Q: The starting design is an antibody Fv against a CGNR zinc finger domain-containing protein from Rhodoferax sp.

Target: MPTLETAGDLGHLGHLQQFVNTWSIPNDTRVVTDVLPGLLGDSAAWNALFPFALGAQDSHAAMLRLRDDLRATIADPSCLQGTLNAWLQKAALGMAVKVQDGLPVLHTTNPRHSAQGAILVIAMEAIGRGDWVRLKCCADCQWCFFDSSKNRSKRWCGMSKGGPEGRACGTIAKVRSFRERQKGA

Starting design: VH: EVKLVESGGGLVQPGGSLRLSCATSGFTFSSYHMAWVRQPPGKALEWLAFIYTGEPPTTTDYSASVKGRFTISRDNSQSILYLQMNTLRAEDSATYYCARVKLLGLELDYWGQGTLVTVSA VL: QVLMTQTPLSLPVSLGDQASISCRSSQSVSLLDVLNYLEWYLQKPGQSPKLLIYKASNRDSGVPDRFSGSGSGTDFTLKISRVEAEDLGVYYCFQTYELPFTFGGGTKLEIK

Backbone model:
Amino acid sequence: MPTLETAGDLGHLGHLQQFVNTWSIPNDTRVVTDVLPGLLGDSAAWNALFPFALGAQDSHAAMLRLRDDLRATIADPSCLQGTLNAWLQKAALGMAVKVQDGLPVLHTTNPRHSAQGAILVIAMEAIGRGDWVRLKCCADCQWCFFDSSKNRSKRWCGMSKGGPEGRACGTIAKVRSFRERQKGA
Amino acid sequence: EVKLVESGGGLVQPGGSLRLSCATSGFTFSSYHMAWVRQPPGKALEWLAFIYTGEPPTTTDYSASVKGRFTISRDNSQSILYLQMNTLRAEDSATYYCARVKLLGLELDYWGQGTLVTVSA
Amino acid sequence: QVLMTQTPLSLPVSLGDQASISCRSSQSVSLLDVLNYLEWYLQKPGQSPKLLIYKASNRDSGVPDRFSGSGSGTDFTLKISRVEAEDLGVYYCFQTYELPFTFGGGTKLEIK
Repeated sequence: MPTLETAGDLGHLGHLQQFVNTWSIPNDTRVVTDVLPGLLGDSAAWNALFPFALGAQDSHAAMLRLRDDLRATIADPSCLQGTLNAWLQKAALGMAVKVQDGLPVLHTTNPRHSAQGAILVIAMEAIGRGDWVRLKCCADCQWCFFDSSKNRSKRWCGMSKGGPEGRACGTIAKVRSFRERQKGA
Repeated sequence: EVKLVESGGGLVQPGGSLRLSCATSGFTFSSYHMAWVRQPPGKALEWLAFIYTGEPPTTTDYSASVKGRFTISRDNSQSILYLQMNTLRAEDSATYYCARVKLLGLELDYWGQGTLVTVSA
Repeated sequence: QVLMTQTPLSLPVSLGDQASISCRSSQSVSLLDVLNYLEWYLQKPGQSPKLLIYKASNRDSGVPDRFSGSGSGTDFTLKISRVEAEDLGVYYCFQTYELPFTFGGGTKLEIK
């Protein structure tokens, strides 16, 4: 598995981030790389990365589709409601009340114990906390990152990965825009 | 320019084998899932198989009509998709197309021109 | 297996007519009428198929706006508002909701 951004204080949201970043455009190669099919065919590799197991309803096509649809909602929040509600219906998630530190708390549950459901629980809880809006796809390499900036204004992941000729994502995009304006002028 | 070119079709007897190739250019082959689709003369299209991105062995899916007889494979270093067809039957006679799967989807956005396979005694 | 039934099998038209092609699936190929895993392809005479519409209603790049797709669940429609000679050929719907993925039987759009 390529190096993924550390979850830090993200908790389970870090696992969602890892899941959507199974599709990536590494700066050192600029070649689209998708490691999800390999993980889906190797339960030991899957279990090493994720605290939730693949179940019978987690077909290869369904998991690839979920990853792609989640990336689309992170890239374009206007399709969030339709896309997530459709997946929530398919996953058949539940609600439960628990008492934590003497207080009632609502939890989203995953009664089918599917990986699809587990990922969707993480997404729902991130939305409930207000954290979802800070997930973004990098404008250059499309890496999903958590934007902790004050105004939620970051457009690039800031990665500077690769060999001697690697560049940070924002730098590459700015150089391209400058060159295109020089051609058009 | 995206280009897919099938080859390896021809006349084969029932029970025989044939390997189709799809040479690709104009895109980074290793980044795309790929498909085979066939069309018997004068009939509808039939999806046969997907092979997902990644280094072999990678994930594949097959239609029931060819599972166990056909093997989809890829060589990412040469940018070539293959279909190994064993135990051929008369109903396998068709034009065979390779197709590229669109990024972040399952749509078939580019197709080759096809190669004809005829299974006949 | 999801069966895809297209009607009509043949659709004779005059140039400039509106054309409407139906595709019906044996079970839903949609999640909540929002995620429609249905595509339309056109195969012109002597050519390989080309993608026209994906996710039921989105035109692929370069597809003229006289093509429109609609529907959800089990019922889908492709409309051509003003048929041109370049639109003639066989139209196929294709579902990618459930393995095995399946095409419809085709609808031939031809001059009457």

How does it sit?

A: Every structure and binding effect here is computed, not measured. Numbering is sequential along each chain; H: and L: mark the antibody's heavy and light chains, and unprefixed residues are the target's.

The site is mostly helical. H:S31 and H:L103 meet loop residue V32, H:Y52 and H:T59 cover P37, and H:L104 rests against W23 and D68. In CDR-L1, L:L31, L:L32, L:V34 and L:L35 line the helix spanning G82 to K90, while L:Y37 hydrogen-bonds to D69. CDR-L3 reaches A61 and R65.

Q: Is L:L35D an improvement over the starting design?

A: No, it's predicted to be a large step backward. The leucine lies against T83 and A86; with aspartate, no reliable binding pose emerges. Burying a carboxylate there, near acidic D69, is probably costly.

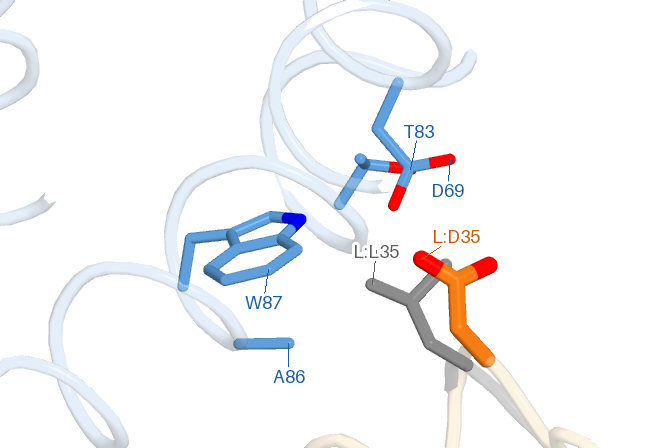
L:L35D beside D69, T83, A86 and W87, with the old side chain gray, the new one orange and target residues blue. Each close-up shows one of several predicted models, with close polar atoms joined by dashes; the text goes by what most predictions agree on, which may be fewer bonds.

Q: Say whether H:L103I + L:L32Y + L:Y37P raises binding.

A: It doesn't; predicted binding falls sharply, and the pose becomes uncertain. Originally H:L103 touches V32, L:L32 touches N85, A86 and Q89, and L:Y37 engages R65 and D69. Proline cannot make that tyrosine's hydrogen bond and may distort the loop, though the blame could be shared.

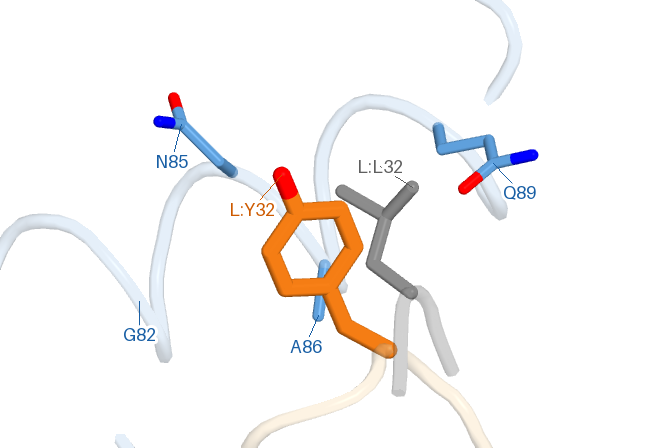
L:L32Y laid onto the earlier pose, near G82, N85, A86 and Q89.

Q: Quick sanity check on H:S31Y: gain, loss, or wash?

A: A large predicted loss. This CDR-H1 serine sits against V32 and hydrogen-bonds to its backbone. The tyrosine variant finds no dependable placement, perhaps because the ring is too bulky for so close an approach.

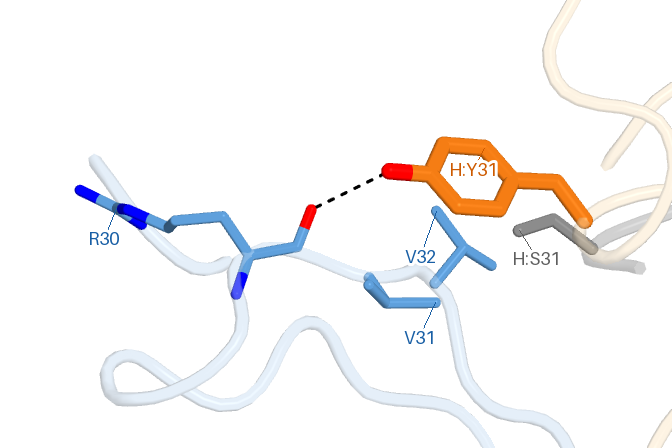
H:S31Y near R30, V31 and V32.

Q: Does H:T53Q + H:L106W + L:L31Y compromise recognition of the target?

A: Yes, predicted recognition suffers badly, with no clear docking arrangement. Beforehand, H:T53 grazes D34 and P37, H:L106 grazes R65, and L:L31 nestles against A86, W87 and K90. Every replacement is larger, so crowding is plausible, but its source is unresolved.

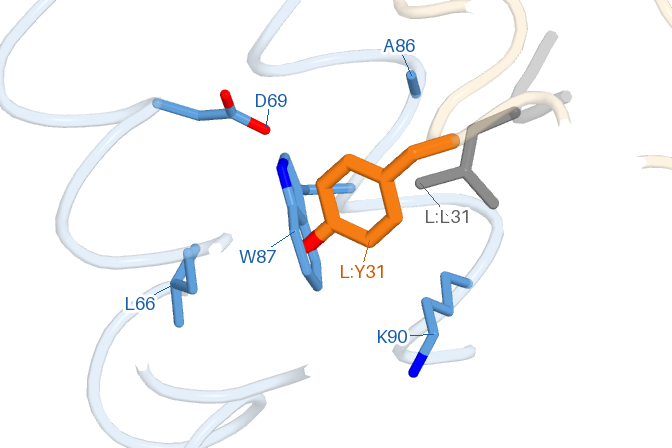
L:L31Y superposed on the earlier pose, with L66, D69, A86, W87 and K90.

Q: Does H:S31I + H:T58W + L:L32T make this a better binder?

A: No, it's predicted to be about the same. H:I31 keeps contact with V32 without the serine's hydrogen bond, so that bond appears dispensable. H:W58 loses a faint touch on P37, and L:T32 holds only A86. H:L103 leaves V32, while H:Y52 and H:D61 pick up H60, possibly compensating. The starting design remains the best design so far.

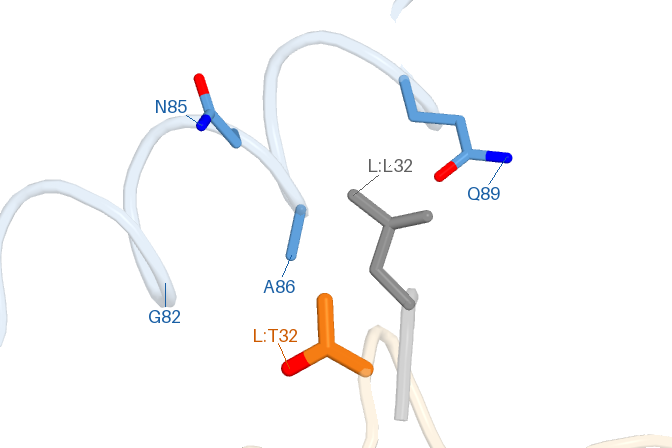
L:L32T alongside G82, N85, A86 and Q89.

Q: Tell me whether L:L31Q affects how the binder binds the target.

A: It seems to: predicted binding improves, making this the best design so far. Glutamine keeps the leucine's contacts with A86, W87 and K90, and H:Y52 gains H60. A polar tip may suit the neighborhood of K90, but no new hydrogen bond appears to confirm that.

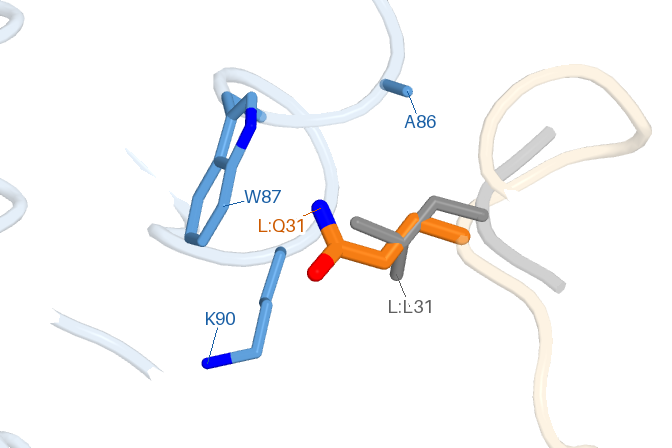
L:L31Q with A86, W87 and K90.

Q: With L:L31Q carried forward, is L:L32E + L:L35V + L:T96E an improvement?

A: No, it's a major step backward in the prediction, leaving no trustworthy pose. In the best design so far, L:L32 meets N85, A86 and Q89; L:L35 fits among D69, T83, A86 and W87; and L:T96 bonds to R65 through its backbone. Valine may be too short for that niche, though either glutamate could also contribute.

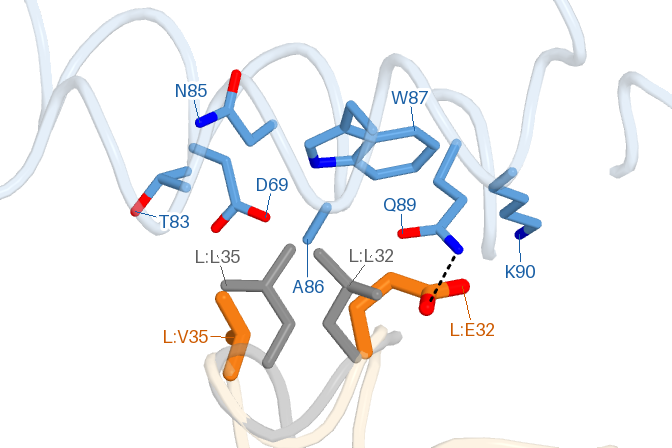
L:L32E + L:L35V amid D69, T83, N85, A86, W87, Q89 and K90.

Q: Say whether H:E55S raises binding.

A: It doesn't; predicted binding is flat, so the edit is dropped. Neither side chain makes lasting target contact from this CDR-H2 position, which probably explains why the charge matters little.

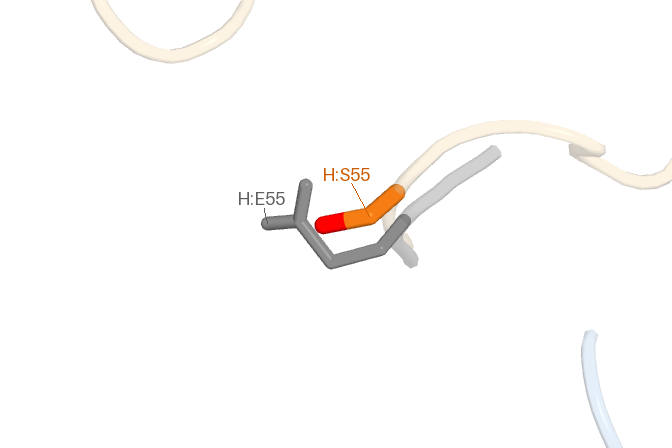
H:E55S, with no target residue close enough to draw.

Q: H:L103A + L:Y37L + L:F101A: gain, loss, or wash?

A: A heavy predicted loss, with the placement left in doubt. The edits trim side chains that touch V32, the R65 and D69 pair, and A61, respectively. Leucine also lacks the hydroxyl that bonds to D69. Lost packing and hydrogen bonding together may be responsible.

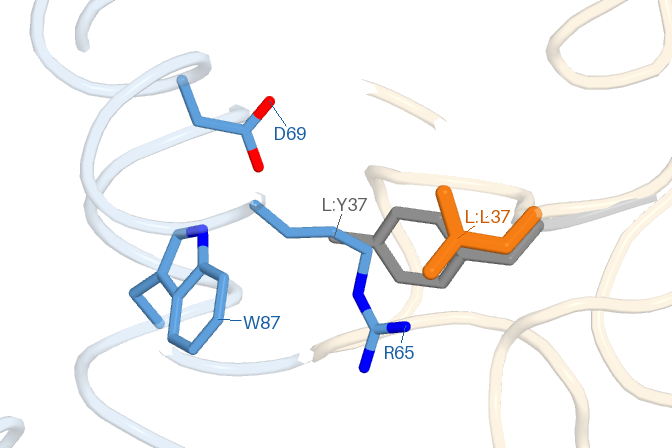
L:Y37L overlaid on the earlier pose, beside R65, D69 and W87.

Q: Does L:V34S compromise recognition?

A: Yes, predicted recognition weakens. Serine keeps the valine's contact with G82 and adds a hydrogen bond to its backbone, but neighboring L:L35 loses T83. The bond apparently cannot repay the reduced nonpolar packing.

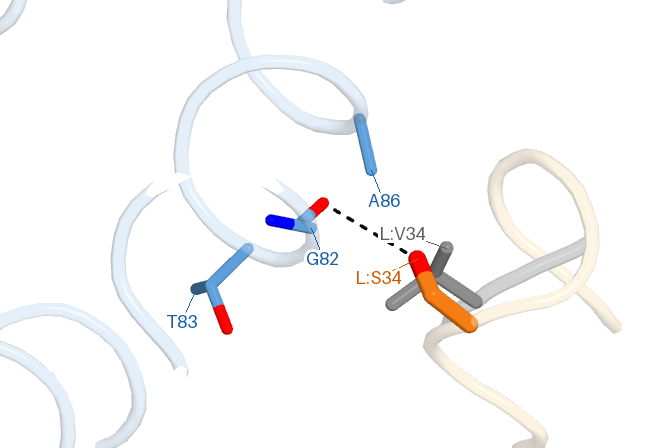
L:V34S next to G82, T83 and A86.

Q: Does H:T53S + L:Q31L + L:L32D make it a better binder?

A: No, the prediction is essentially unchanged. H:T53 here hydrogen-bonds to the D34 backbone, whereas serine only brushes that residue. The restored L:L31 keeps A86, W87 and K90. L:D32 retains A86 and Q89 but loses N85, and H:Y52 lets go of H60. Aspartate thus seems tolerable at L:32, unlike at L:35. The L:L31Q variant stays the best design so far.

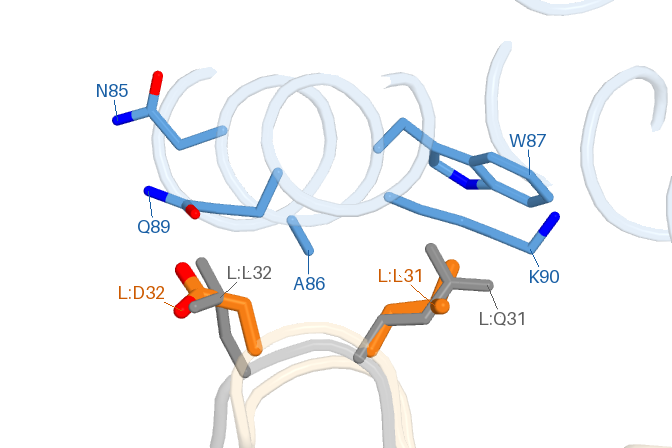
L:Q31L + L:L32D facing N85, A86, W87, Q89 and K90.

Q: Tell me whether H:G105N + L:L32R + L:T96K affects binding.

A: It seems to: predicted binding weakens greatly, and no convincing complex forms. H:G105 and L:T96 normally make backbone hydrogen bonds to D68 and R65, while L:L32 lies along N85, A86 and Q89. Asparagine may disturb the CDR-H3 backbone, and the added positive charges could be repelled by R65 and K90. These possibilities cannot be separated.

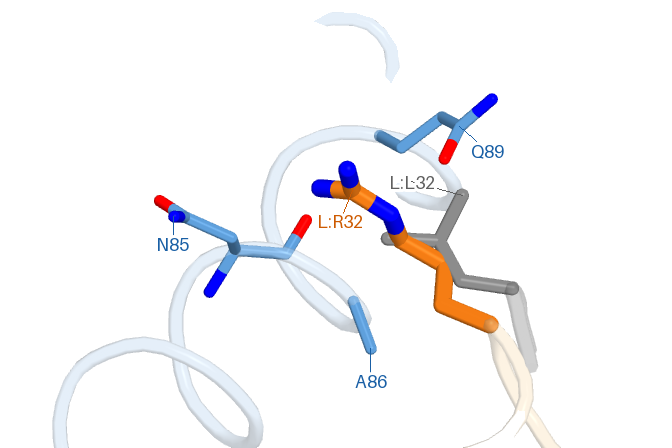
L:L32R by N85, A86 and Q89.

Q: Is H:Y52L + H:T59K + L:L35S an improvement over the best design so far?

A: No, it's predicted to be far worse, with no settled pose. H:Y52 covers P37, H60 and L64, and H:T59 touches H60 and bonds to the P37 backbone. Changing both while shrinking L:L35 in its niche probably loosens both chains' grip.

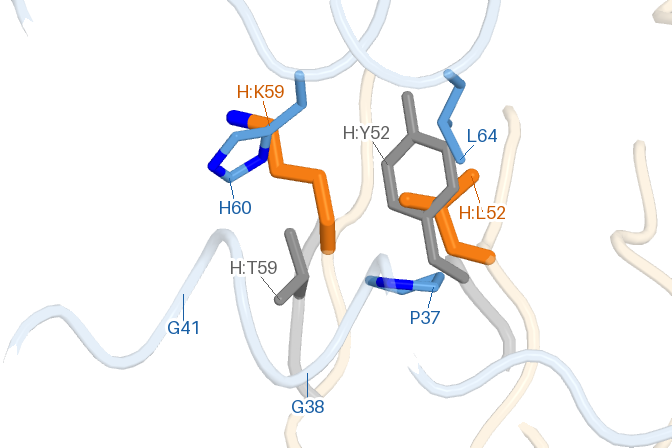
H:T59K + H:Y52L around P37, G38, G41, H60 and L64.

Q: Say whether H:P57S + L:Q31L + L:L99D raises binding.

A: It does, by a large predicted margin, and it becomes the best design so far. H:S57 lightly touches G38, G41 and D42, where proline had no steady partner. L:L31 keeps the same neighbors as glutamine, and L:99 makes no stable target contact before or after. H:T53 loses its bond to D34, but H:H33 now hydrogen-bonds to D34 and presses against it and P37. Removing proline may let CDR-H2 settle differently, though no candidate isolates that edit.

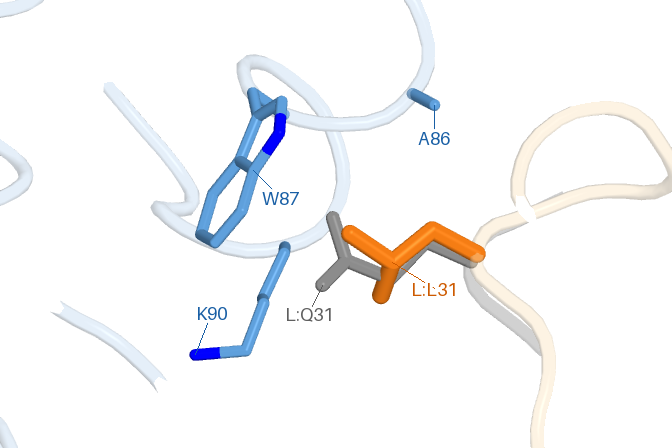
L:Q31L against A86, W87 and K90.

Q: Which design is best overall?

A: That one. With L:31 back to leucine, it is the starting design plus H:P57S + L:L99D. Its modelled interface is confident, and its predicted binding is far better than at the start.

Final design: VH: EVKLVESGGGLVQPGGSLRLSCATSGFTFSSYHMAWVRQPPGKALEWLAFIYTGEPSTTTDYSASVKGRFTISRDNSQSILYLQMNTLRAEDSATYYCARVKLLGLELDYWGQGTLVTVSA VL: QVLMTQTPLSLPVSLGDQASISCRSSQSVSLLDVLNYLEWYLQKPGQSPKLLIYKASNRDSGVPDRFSGSGSGTDFTLKISRVEAEDLGVYYCFQTYEDPFTFGGGTKLEIK

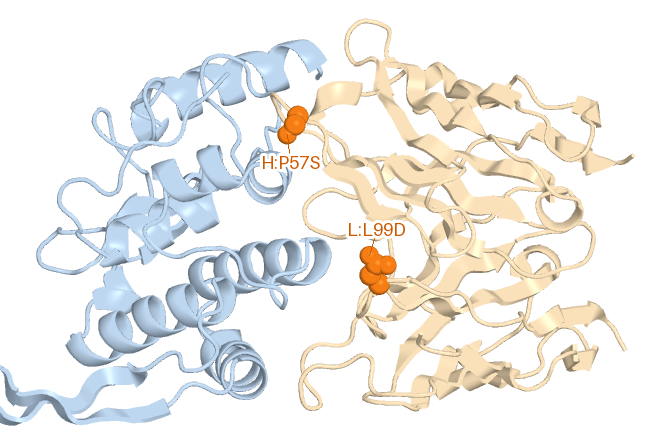
The final complex, with the target pale blue, the binder pale orange and side chains that differ from the start as orange spheres.

Q: What does this target want from a binder?

A: Along the G82 to K90 helix, the predictions favor nonpolar packing from L:V34 and L:L35, with leucine or glutamine at L:31. L:32 accepts leucine, threonine or aspartate; its longer or bulkier replacements appear only in poorly scoring combinations.

Around D34, P37 and H60, they favor H:H33, aromatic H:Y52 and small, hydrogen-bonding H:T59, supported by the H:P57S + L:L99D pair. Elsewhere, the favored design keeps hydrophobic H:L103, H:L104 and L:F101 on V32, W23 and A61, plus hydrogen bonds from H:G105 to D68, L:Y37 to D69 and L:T96 to R65. Support for those comes from contacts and combined edits.

The clearest things to avoid, each predicted to weaken binding alone, are aspartate at L:35, tyrosine at H:31 and serine at L:34.